Interface mutations in a nanobody designed against RraB

The target is the ribonuclease E inhibitor RraB from Terriglobus.

Target sequence: MPTPTNIQSEIIRHRESNNERLKQMVDDQVNMETTRPVFLRFSAHNYDDAVGLSRMLFAKGMRLIQPEPQQDGHHWTVEVATKHNLRELTQEDFTCDLVTLASGVHATYDCWDFLSNDVAEETQEHNKVPEAQ

Starting nanobody, numbered sequentially along the chain: QVQLQESGGGLVQAGGSLRLSCAASERLSNFLIIGWFRQAPGREREFLAQILWWDDGPYYAESVKDRTTISRDNAKNTVYLEMNNLNADDTGIYFCAARRYLRYSRRSDYDYWGQGTQVTVSS

This is the structural model for those sequences.
């Protein structure tokens, strides 16, 4: 299990990053109250931990961006998509939940991203991207 | 080197429709996001539509949502943009763009851009 110091340092790192992102979102006039696609990246030191993390994230309703963990140098990355509003995503409670979840499988919650203000509204879950003929 | 090639532009009558194609030099599943933008002379590039490879539904700019469809043909590595009820404000250069990786440090930009295809709507 991860140590309290590791969790605390990760929360502080995310807090600083989130503060910078909030300034950018204000400058870009991003609507932080709408639910939108957001992306999360995690890292694990080995494939088995990355697979375990992927299963936990999937069980929480997140969608895997790649079907398998991807090797990135000496680490394995897991990227997922979920839907969230940006105000809640930048709160300490959200950060703590993900840092703790990752630490439980010897992984790290690295960072998050979002689609820009160009998303109009939520696509219905029963609608899929149409295939061309 | 990734290449994106737009086609299908040209002169269109007001009230008409367009169907643009974006042919990619590799599988569409190699990209996280593929989208369409346009730029009128003297204006900034405007987002129109995008799709994500995991089929989480298409996303559209509010200004064109009611008359626009993005679609894909994975076998041809091609993404399409259809837009109906065109008017003079739709005149501009239409670009296909793709993003392979999330950047995670600020609002993501697209990594690759096509050269664009001109659409001119006659009034």
């Amino acid at each position: 299990m991860p140590t309290p110091t590791n969790i605390q340092s990760e929360i502080i790192r995310h807090r600083e990053s989130n503060n910078e992102r909030l300034k950018q979102m204000v400058d870009d006039q991003v609507n932080m109250e709408t639910t939108r696609p957001v992306f999360l990246r995690f890292s694990a030191h080995n494939y088995d931990d990355a697979v375990g993390l992927s299963r936990m994230l999937f069980a929480k309703g997140m969608r895997l961006i790649q079907p398998e963990p991807q090797q990135d140098g000496h680490h394995w990355t897991v990227e997922v998509a979920t839907k969230h509003n940006l105000r809640e995503l930048t709160q300490e409670d959200f950060t703590c939940d993900l840092v703790t979840l990752a630490s439980g499988v010897h992984a790290t919650y690295d960072c998050w991203d979002f689609l820009s203000n160009d998303v109009a509204e939520e696509t219905q879950e029963h609608n899929k991207v149409p295939e061309a003929q | 080197q990734v290449q994106l090639q737009e086609s299908g532009g040209g002169l269109v009558q007001a009230g008409g429709s367009l169907r643009l194609s974006c042919a990619a030099s590799e599988r569409l599943s190699n990209f996280l996001i593929i989208g369409w933008f346009r730029q009128a002379p003297g204006r900034e590039r405007e987002f129109l539509a995008q799709i994500l490879w995991w089929d989480d539904g298409p996303y559209y700019a509010e200004s064109v949502k009611d008359r626009t469809t993005i679609s894909r043909d994975n076998a041809k590595n091609t993404v399409y943009l259809e837009m109906n009820n065109l008017n003079a404000d739709d005149t501009g250069i239409y670009f296909c763009a793709a993003r392979r990786y999330l950047r995670y440090s600020r609002r993501s930009d697209y990594d690759y851009w096509g050269q664009g295809t001109q659409v001119t709507v006659s009034s």

All structures and mutational effects described here are inferred from computational predictions, not measured.

1. The first round makes W54E in CDR2, where the tryptophan lies against target Phe39, Arg63, Ile65 and Ala81. The predicted hold on the target is looser, so the starting design remains the template, the best design so far. No reliable binding pose emerges, probably because a charged glutamate is a poor substitute for a broad ring on this largely nonpolar patch.

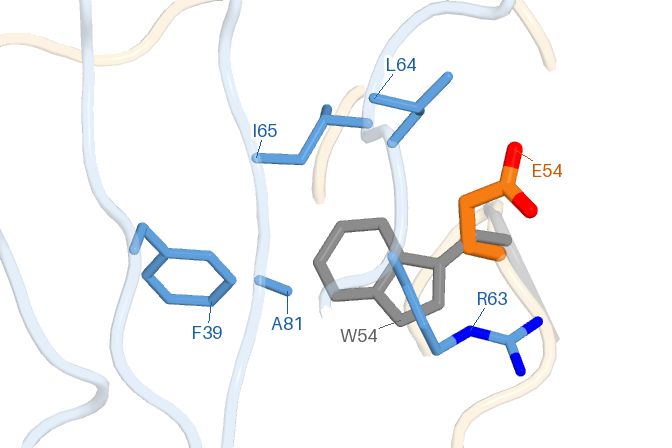
W54E overlaid on the earlier pose, with the old side chain gray, the new one orange and target Phe39, Arg63, Ile65 and Ala81 blue. In every panel, a dashed line is a polar contact in that particular model; the description keeps to bonds found in a majority of the models.

2. D55Q replaces a CDR2 aspartate that only grazes target Arg63. The calculations indicate that it disfavors complex formation, and it is dropped. The variant cannot be placed with confidence. Losing the negative charge may matter, but so faint a contact does not explain the result.

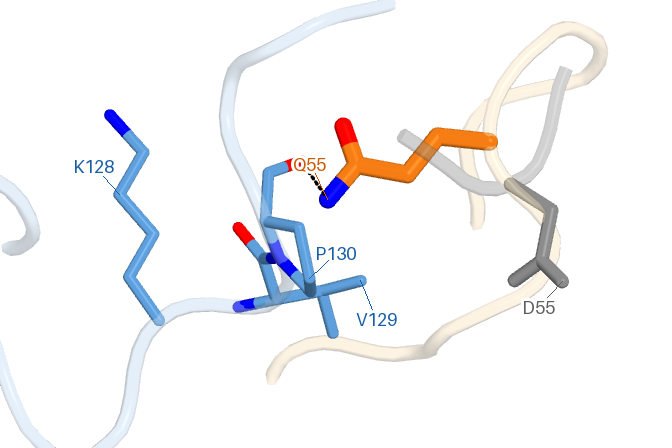
D55Q, shown with target Lys128, Val129 and Pro130.

3. D55N in CDR2 is combined with L102Y and S108D in CDR3. In the template, Asp55 grazes target Arg63, Leu102 meets target Phe39, and Ser108 hydrogen-bonds to target Asp113. In predicted binding, the variant is inferior to the template and is discarded. With no dependable pose, the cause cannot be traced to one mutation.

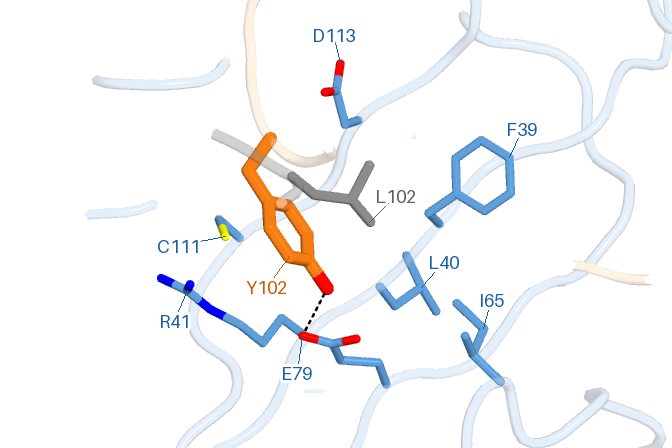
L102Y, with target residues including Phe39, Arg41 and Ile65.

4. S105G removes a CDR3 side chain that has no steady target contact. Relative to the template, it strengthens the modelled association and is carried forward. The Gly105 backbone hydrogen-bonds to target Asp113 and binder Leu52 reaches target Leu115, although some CDR3 contacts lapse. Glycine's flexibility may let the loop turn its backbone toward the aspartate.

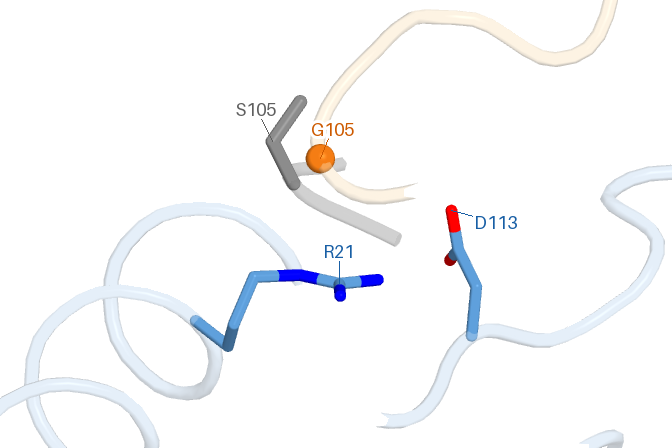
S105G, shown with target Arg21 and Asp113.

5. R99F, Y104W and S108N all alter CDR3. Arg99 and Ser108 only brush target Leu115 and Ser116, respectively, while Tyr104 sits among target Phe39, Arg41, Glu79, Cys111 and Trp112. This binder is predicted to bind more strongly than the template and replaces it. In a shifted pose, Phe99 rests on target Phe39 and Leu115. Trp104 preserves the tyrosine's hydrogen bond to target Glu79 and also reaches target Leu40 and Asp113. Asn108 touches target Leu115 and hydrogen-bonds to the target backbone at Phe114 and Ser116. Greater nonpolar burial and backbone pairing plausibly help, though this round cannot apportion the credit.

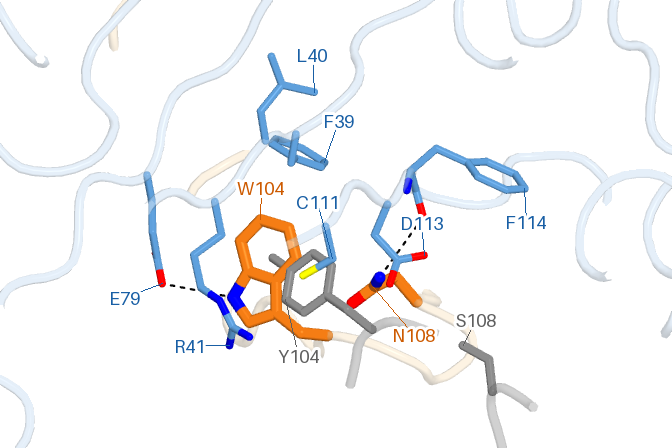
Y104W and S108N, with target residues including Phe39, Glu79, Asp113 and Phe114.

6. Y59L replaces a CDR2 tyrosine resting on target Pro37 and Lys83. The prediction marks this as probably a better binder, and it becomes the template. Leu59 keeps both partners and adds target Thr35 and Arg36, although binder Asn108 loses its bond to target Phe114. A compact, branched side chain seems to fit here better than an aromatic ring.

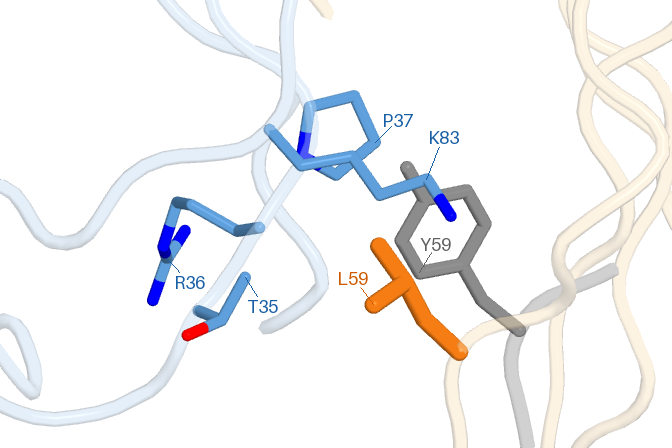
Y59L, shown with target Thr35, Arg36, Pro37 and Lys83.

7. L59Y in CDR2 accompanies Y101R and D109E in CDR3. Leu59 covers target Thr35 to Pro37 and Lys83, Tyr101 has no steady partner, and Asp109 skims target Leu115 and Ser116. The predicted hold is far looser, and the template stands. The pose moves, leaving Tyr59 in marginal contact, Arg101 unengaged and Glu109 against target Asn117. Round 6 suggests that restoring tyrosine accounts for part of the loss.

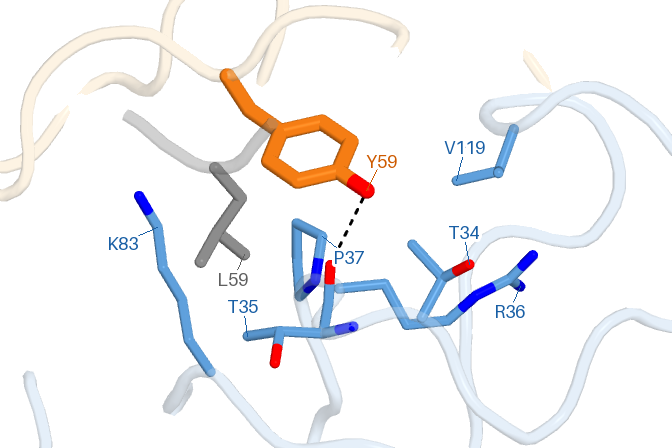
L59Y, with target residues including Thr35, Pro37, Lys83 and Val119.

8. W54I shrinks the CDR2 tryptophan, which now lies on target Arg63 and Ala81. The calculations indicate that this disfavors complex formation, so it is not kept. The binder shifts, and Ile54 retains only target Arg63, presumably because it is too short to span both residues.

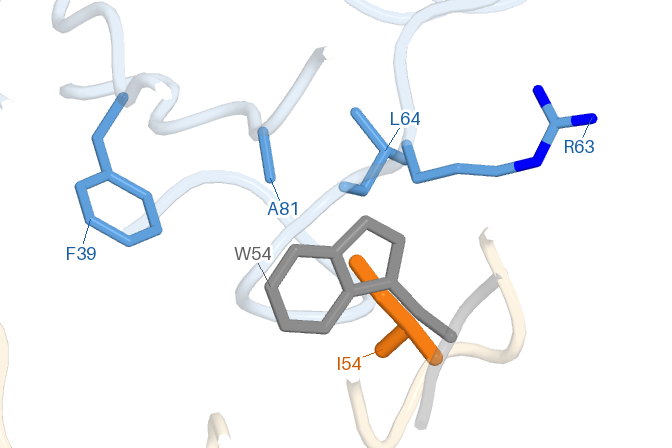
W54I, shown with target Phe39, Arg63, Leu64 and Ala81.

9. W104P replaces the CDR3 tryptophan lodged among the target strands bearing Phe39, Glu79 and Cys111. In predicted binding, the variant is far inferior to the template and is dropped. Pro104 touches only target Arg41. Proline can neither fill the site nor donate a hydrogen bond to target Glu79, and its rigid backbone may also distort the loop.

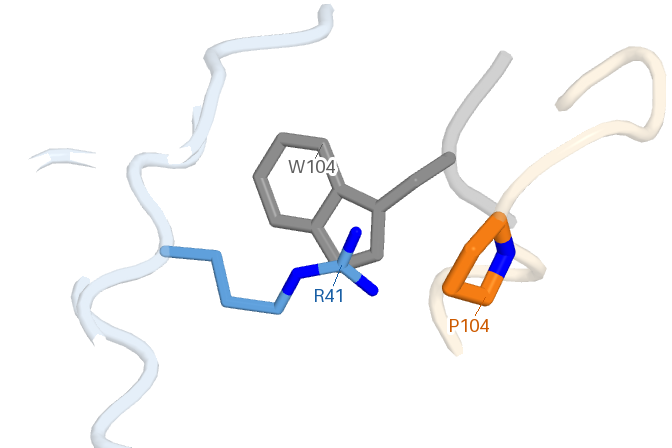
W104P beside target Arg41, with the old binder laid onto the new pose.

10. W54V in CDR2 is tried with W104P and D109E in CDR3. Trp54 spans target Arg63 and Ala81, Trp104 fills the site beside target Glu79, and Asp109 skims target Leu115 and Ser116. Together they greatly weaken the modelled association, and the template is retained. In an altered pose, Val54 keeps only target Arg63, Pro104 keeps only target Arg41, and Glu109 meets target Asn117. Since W104P alone is very costly, it could explain much of this loss.

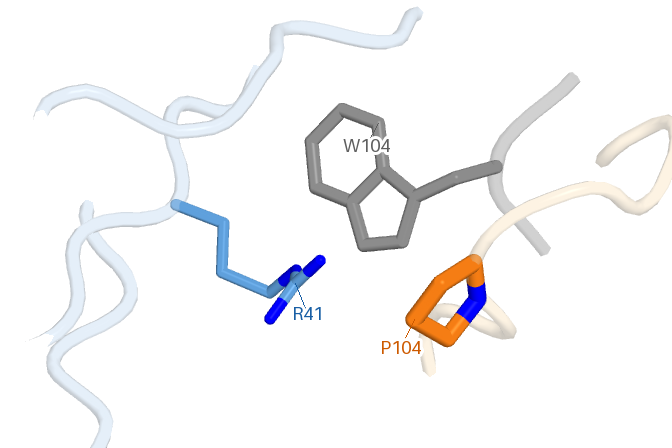
W104P and target Arg41, with the old binder superposed on this variant's pose.

11. D55F and L59W in CDR2 join R106L in CDR3. Asp55 now forms a salt bridge with target Lys83, Leu59 covers the patch around target Pro37, and Arg106 grazes target Asp113. This binder is expected to bind far more weakly than the template and is set aside. As the pose shifts, Phe55 meets target Arg63, Trp59 holds only target Pro37 and Lys83, and Leu106 stays peripheral. The lost salt bridge and the bulk at binder position 59 are plausible causes, but neither is isolated.

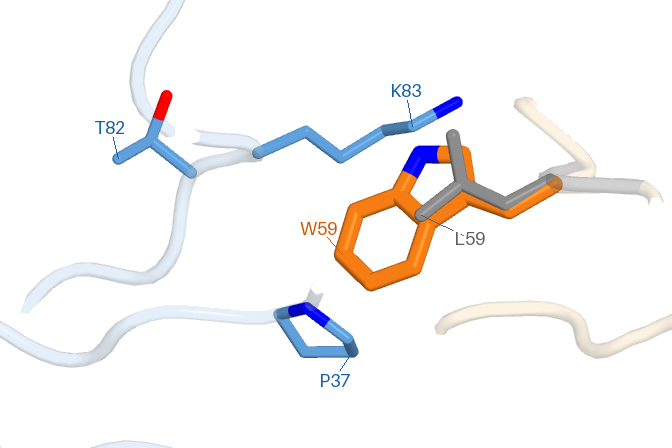
L59W with target Pro37, Thr82 and Lys83, the old binder laid onto the new pose.

12. I33V trims a CDR1 isoleucine that contacts target Pro37 and Leu115. The prediction marks this as probably a neutral change, and the template keeps Ile33. Valine reaches both partners, so the extra carbon appears dispensable.

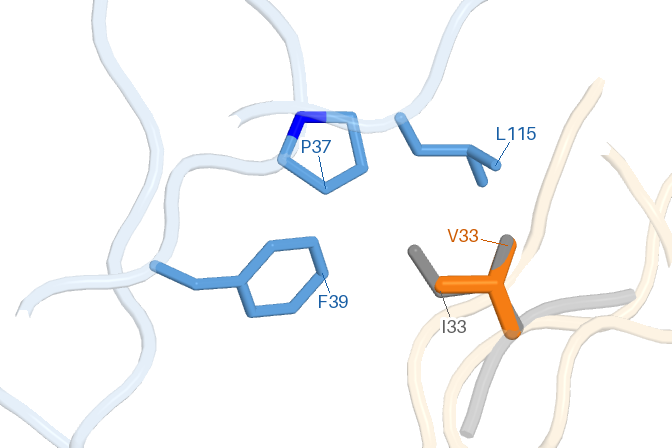
I33V, shown with target Pro37, Phe39 and Leu115.

13. Y110G removes a CDR3 ring that leans on target Leu115. The computed hold is much looser, and the tyrosine stays. No trustworthy pose is obtained. The ring may both cover the target leucine and support the shape of the loop, which glycine could not do.

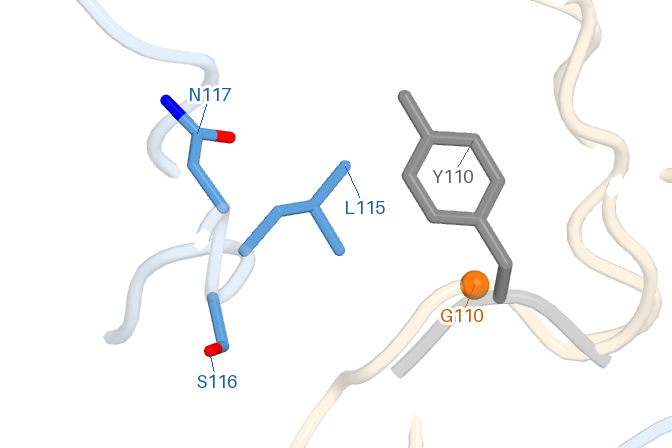
Y110G, shown with target Leu115, Ser116 and Asn117.

14. F99R restores the original CDR3 arginine where phenylalanine contacts target Phe39 and Leu115. The calculations indicate that it strongly disfavors complex formation, so Phe99 is kept. The variant has no well-defined pose, probably because a charged group suits this hydrophobic patch poorly. The reversal isolates one mutation from round 5 and suggests that the present template depends on it.

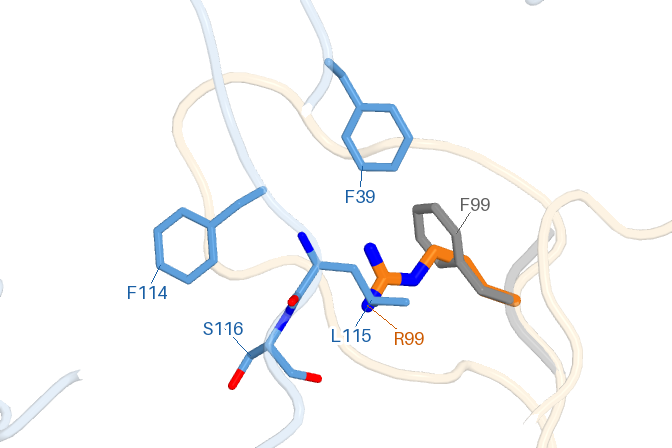
F99R overlaid on the earlier pose, with target Phe39, Phe114, Leu115 and Ser116.

15. L102F, N108L and Y110F all fall in CDR3. Leu102 touches target Phe39, Asn108 and Tyr110 touch target Leu115, and Asn108 also pairs its backbone with that of target Ser116. In predicted binding, the variant is inferior to the template and is not adopted. Those contacts persist, while Phe102 adds target Ile65 and Leu108 adds target Phe39, Asp113 and Phe114. However, the pose shifts, parting binder Leu52 from target Pro37 and breaking binder Arg107's hydrogen bond to target Asp118. Extra local contact may come at the expense of overall fit.

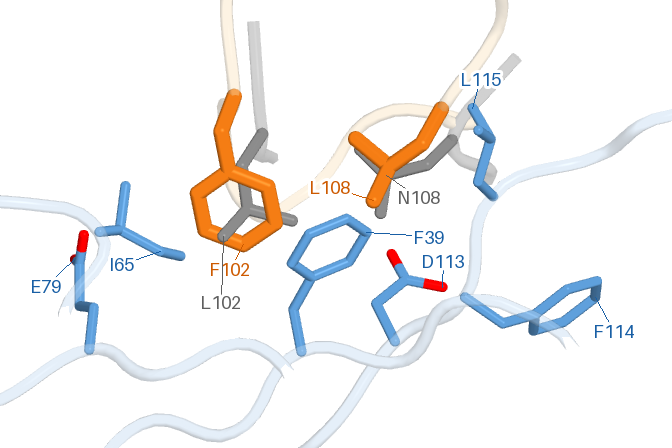
N108L and L102F, with target residues including Phe39, Ile65, Asp113 and Leu115.

16. N108E replaces the CDR3 asparagine that touches target Leu115 and pairs with the backbone of target Ser116. It leaves the modelled association essentially unaltered, and the template is unchanged. Glu108 keeps both contacts and adds a backbone hydrogen bond to target Phe114, while binder Arg106 gains bonds to target Arg21 and Asp113. These gains may be offset by repulsion between Glu108 and target Asp113, and by the loss of binder Arg107's bond to target Asp118.

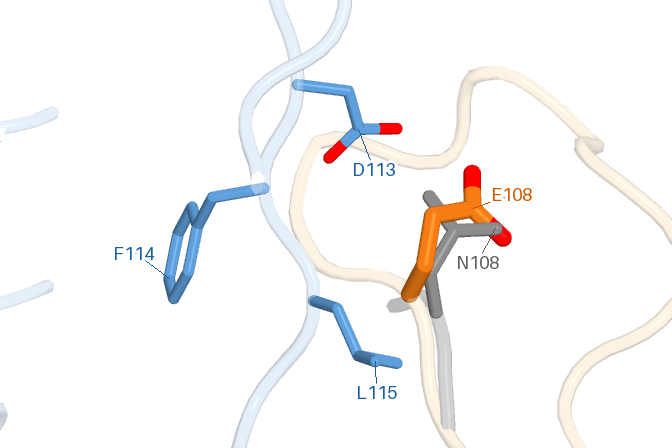
N108E, shown with target Asp113, Phe114 and Leu115.

The best design overall is the template from round 6, carrying Y59L, R99F, Y104W, S105G and S108N. It is predicted to bind far better than the starting nanobody, with a confidently modelled interface.

Final sequence: QVQLQESGGGLVQAGGSLRLSCAASERLSNFLIIGWFRQAPGREREFLAQILWWDDGPLYAESVKDRTTISRDNAKNTVYLEMNNLNADDTGIYFCAAFRYLRWGRRNDYDYWGQGTQVTVSS

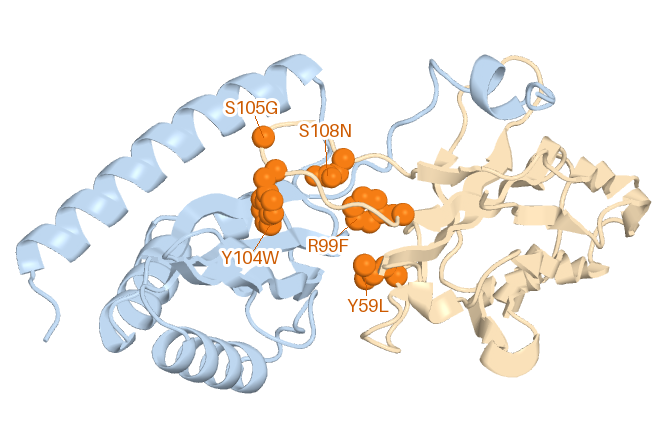
The final complex, with the target pale blue, the binder pale orange and side chains that differ from the start as orange spheres.

The predictions favor a binder whose CDR3 covers the target's strands and neighboring loop with aromatic side chains: Trp104 in the site beside target Glu79, Phe99 across target Phe39 and Leu115, and Tyr110 against the same leucine. They also favor glycine at binder position 105. Binder position 108 pairs with the target backbone and accepts asparagine or glutamate, while position 33 accepts isoleucine or valine.

In CDR2, the preferred arrangement is a broad tryptophan at position 54, an aspartate at 55 facing target Lys83, and a compact leucine at 59 over target Pro37. The predictions argue against charged replacements for binder Trp54 or Phe99, removal of the rings at binder positions 54, 104 and 110, and an aromatic residue at 59. Added hydrophobic contact is not in itself favored when it comes with a displaced pose and lost contacts elsewhere.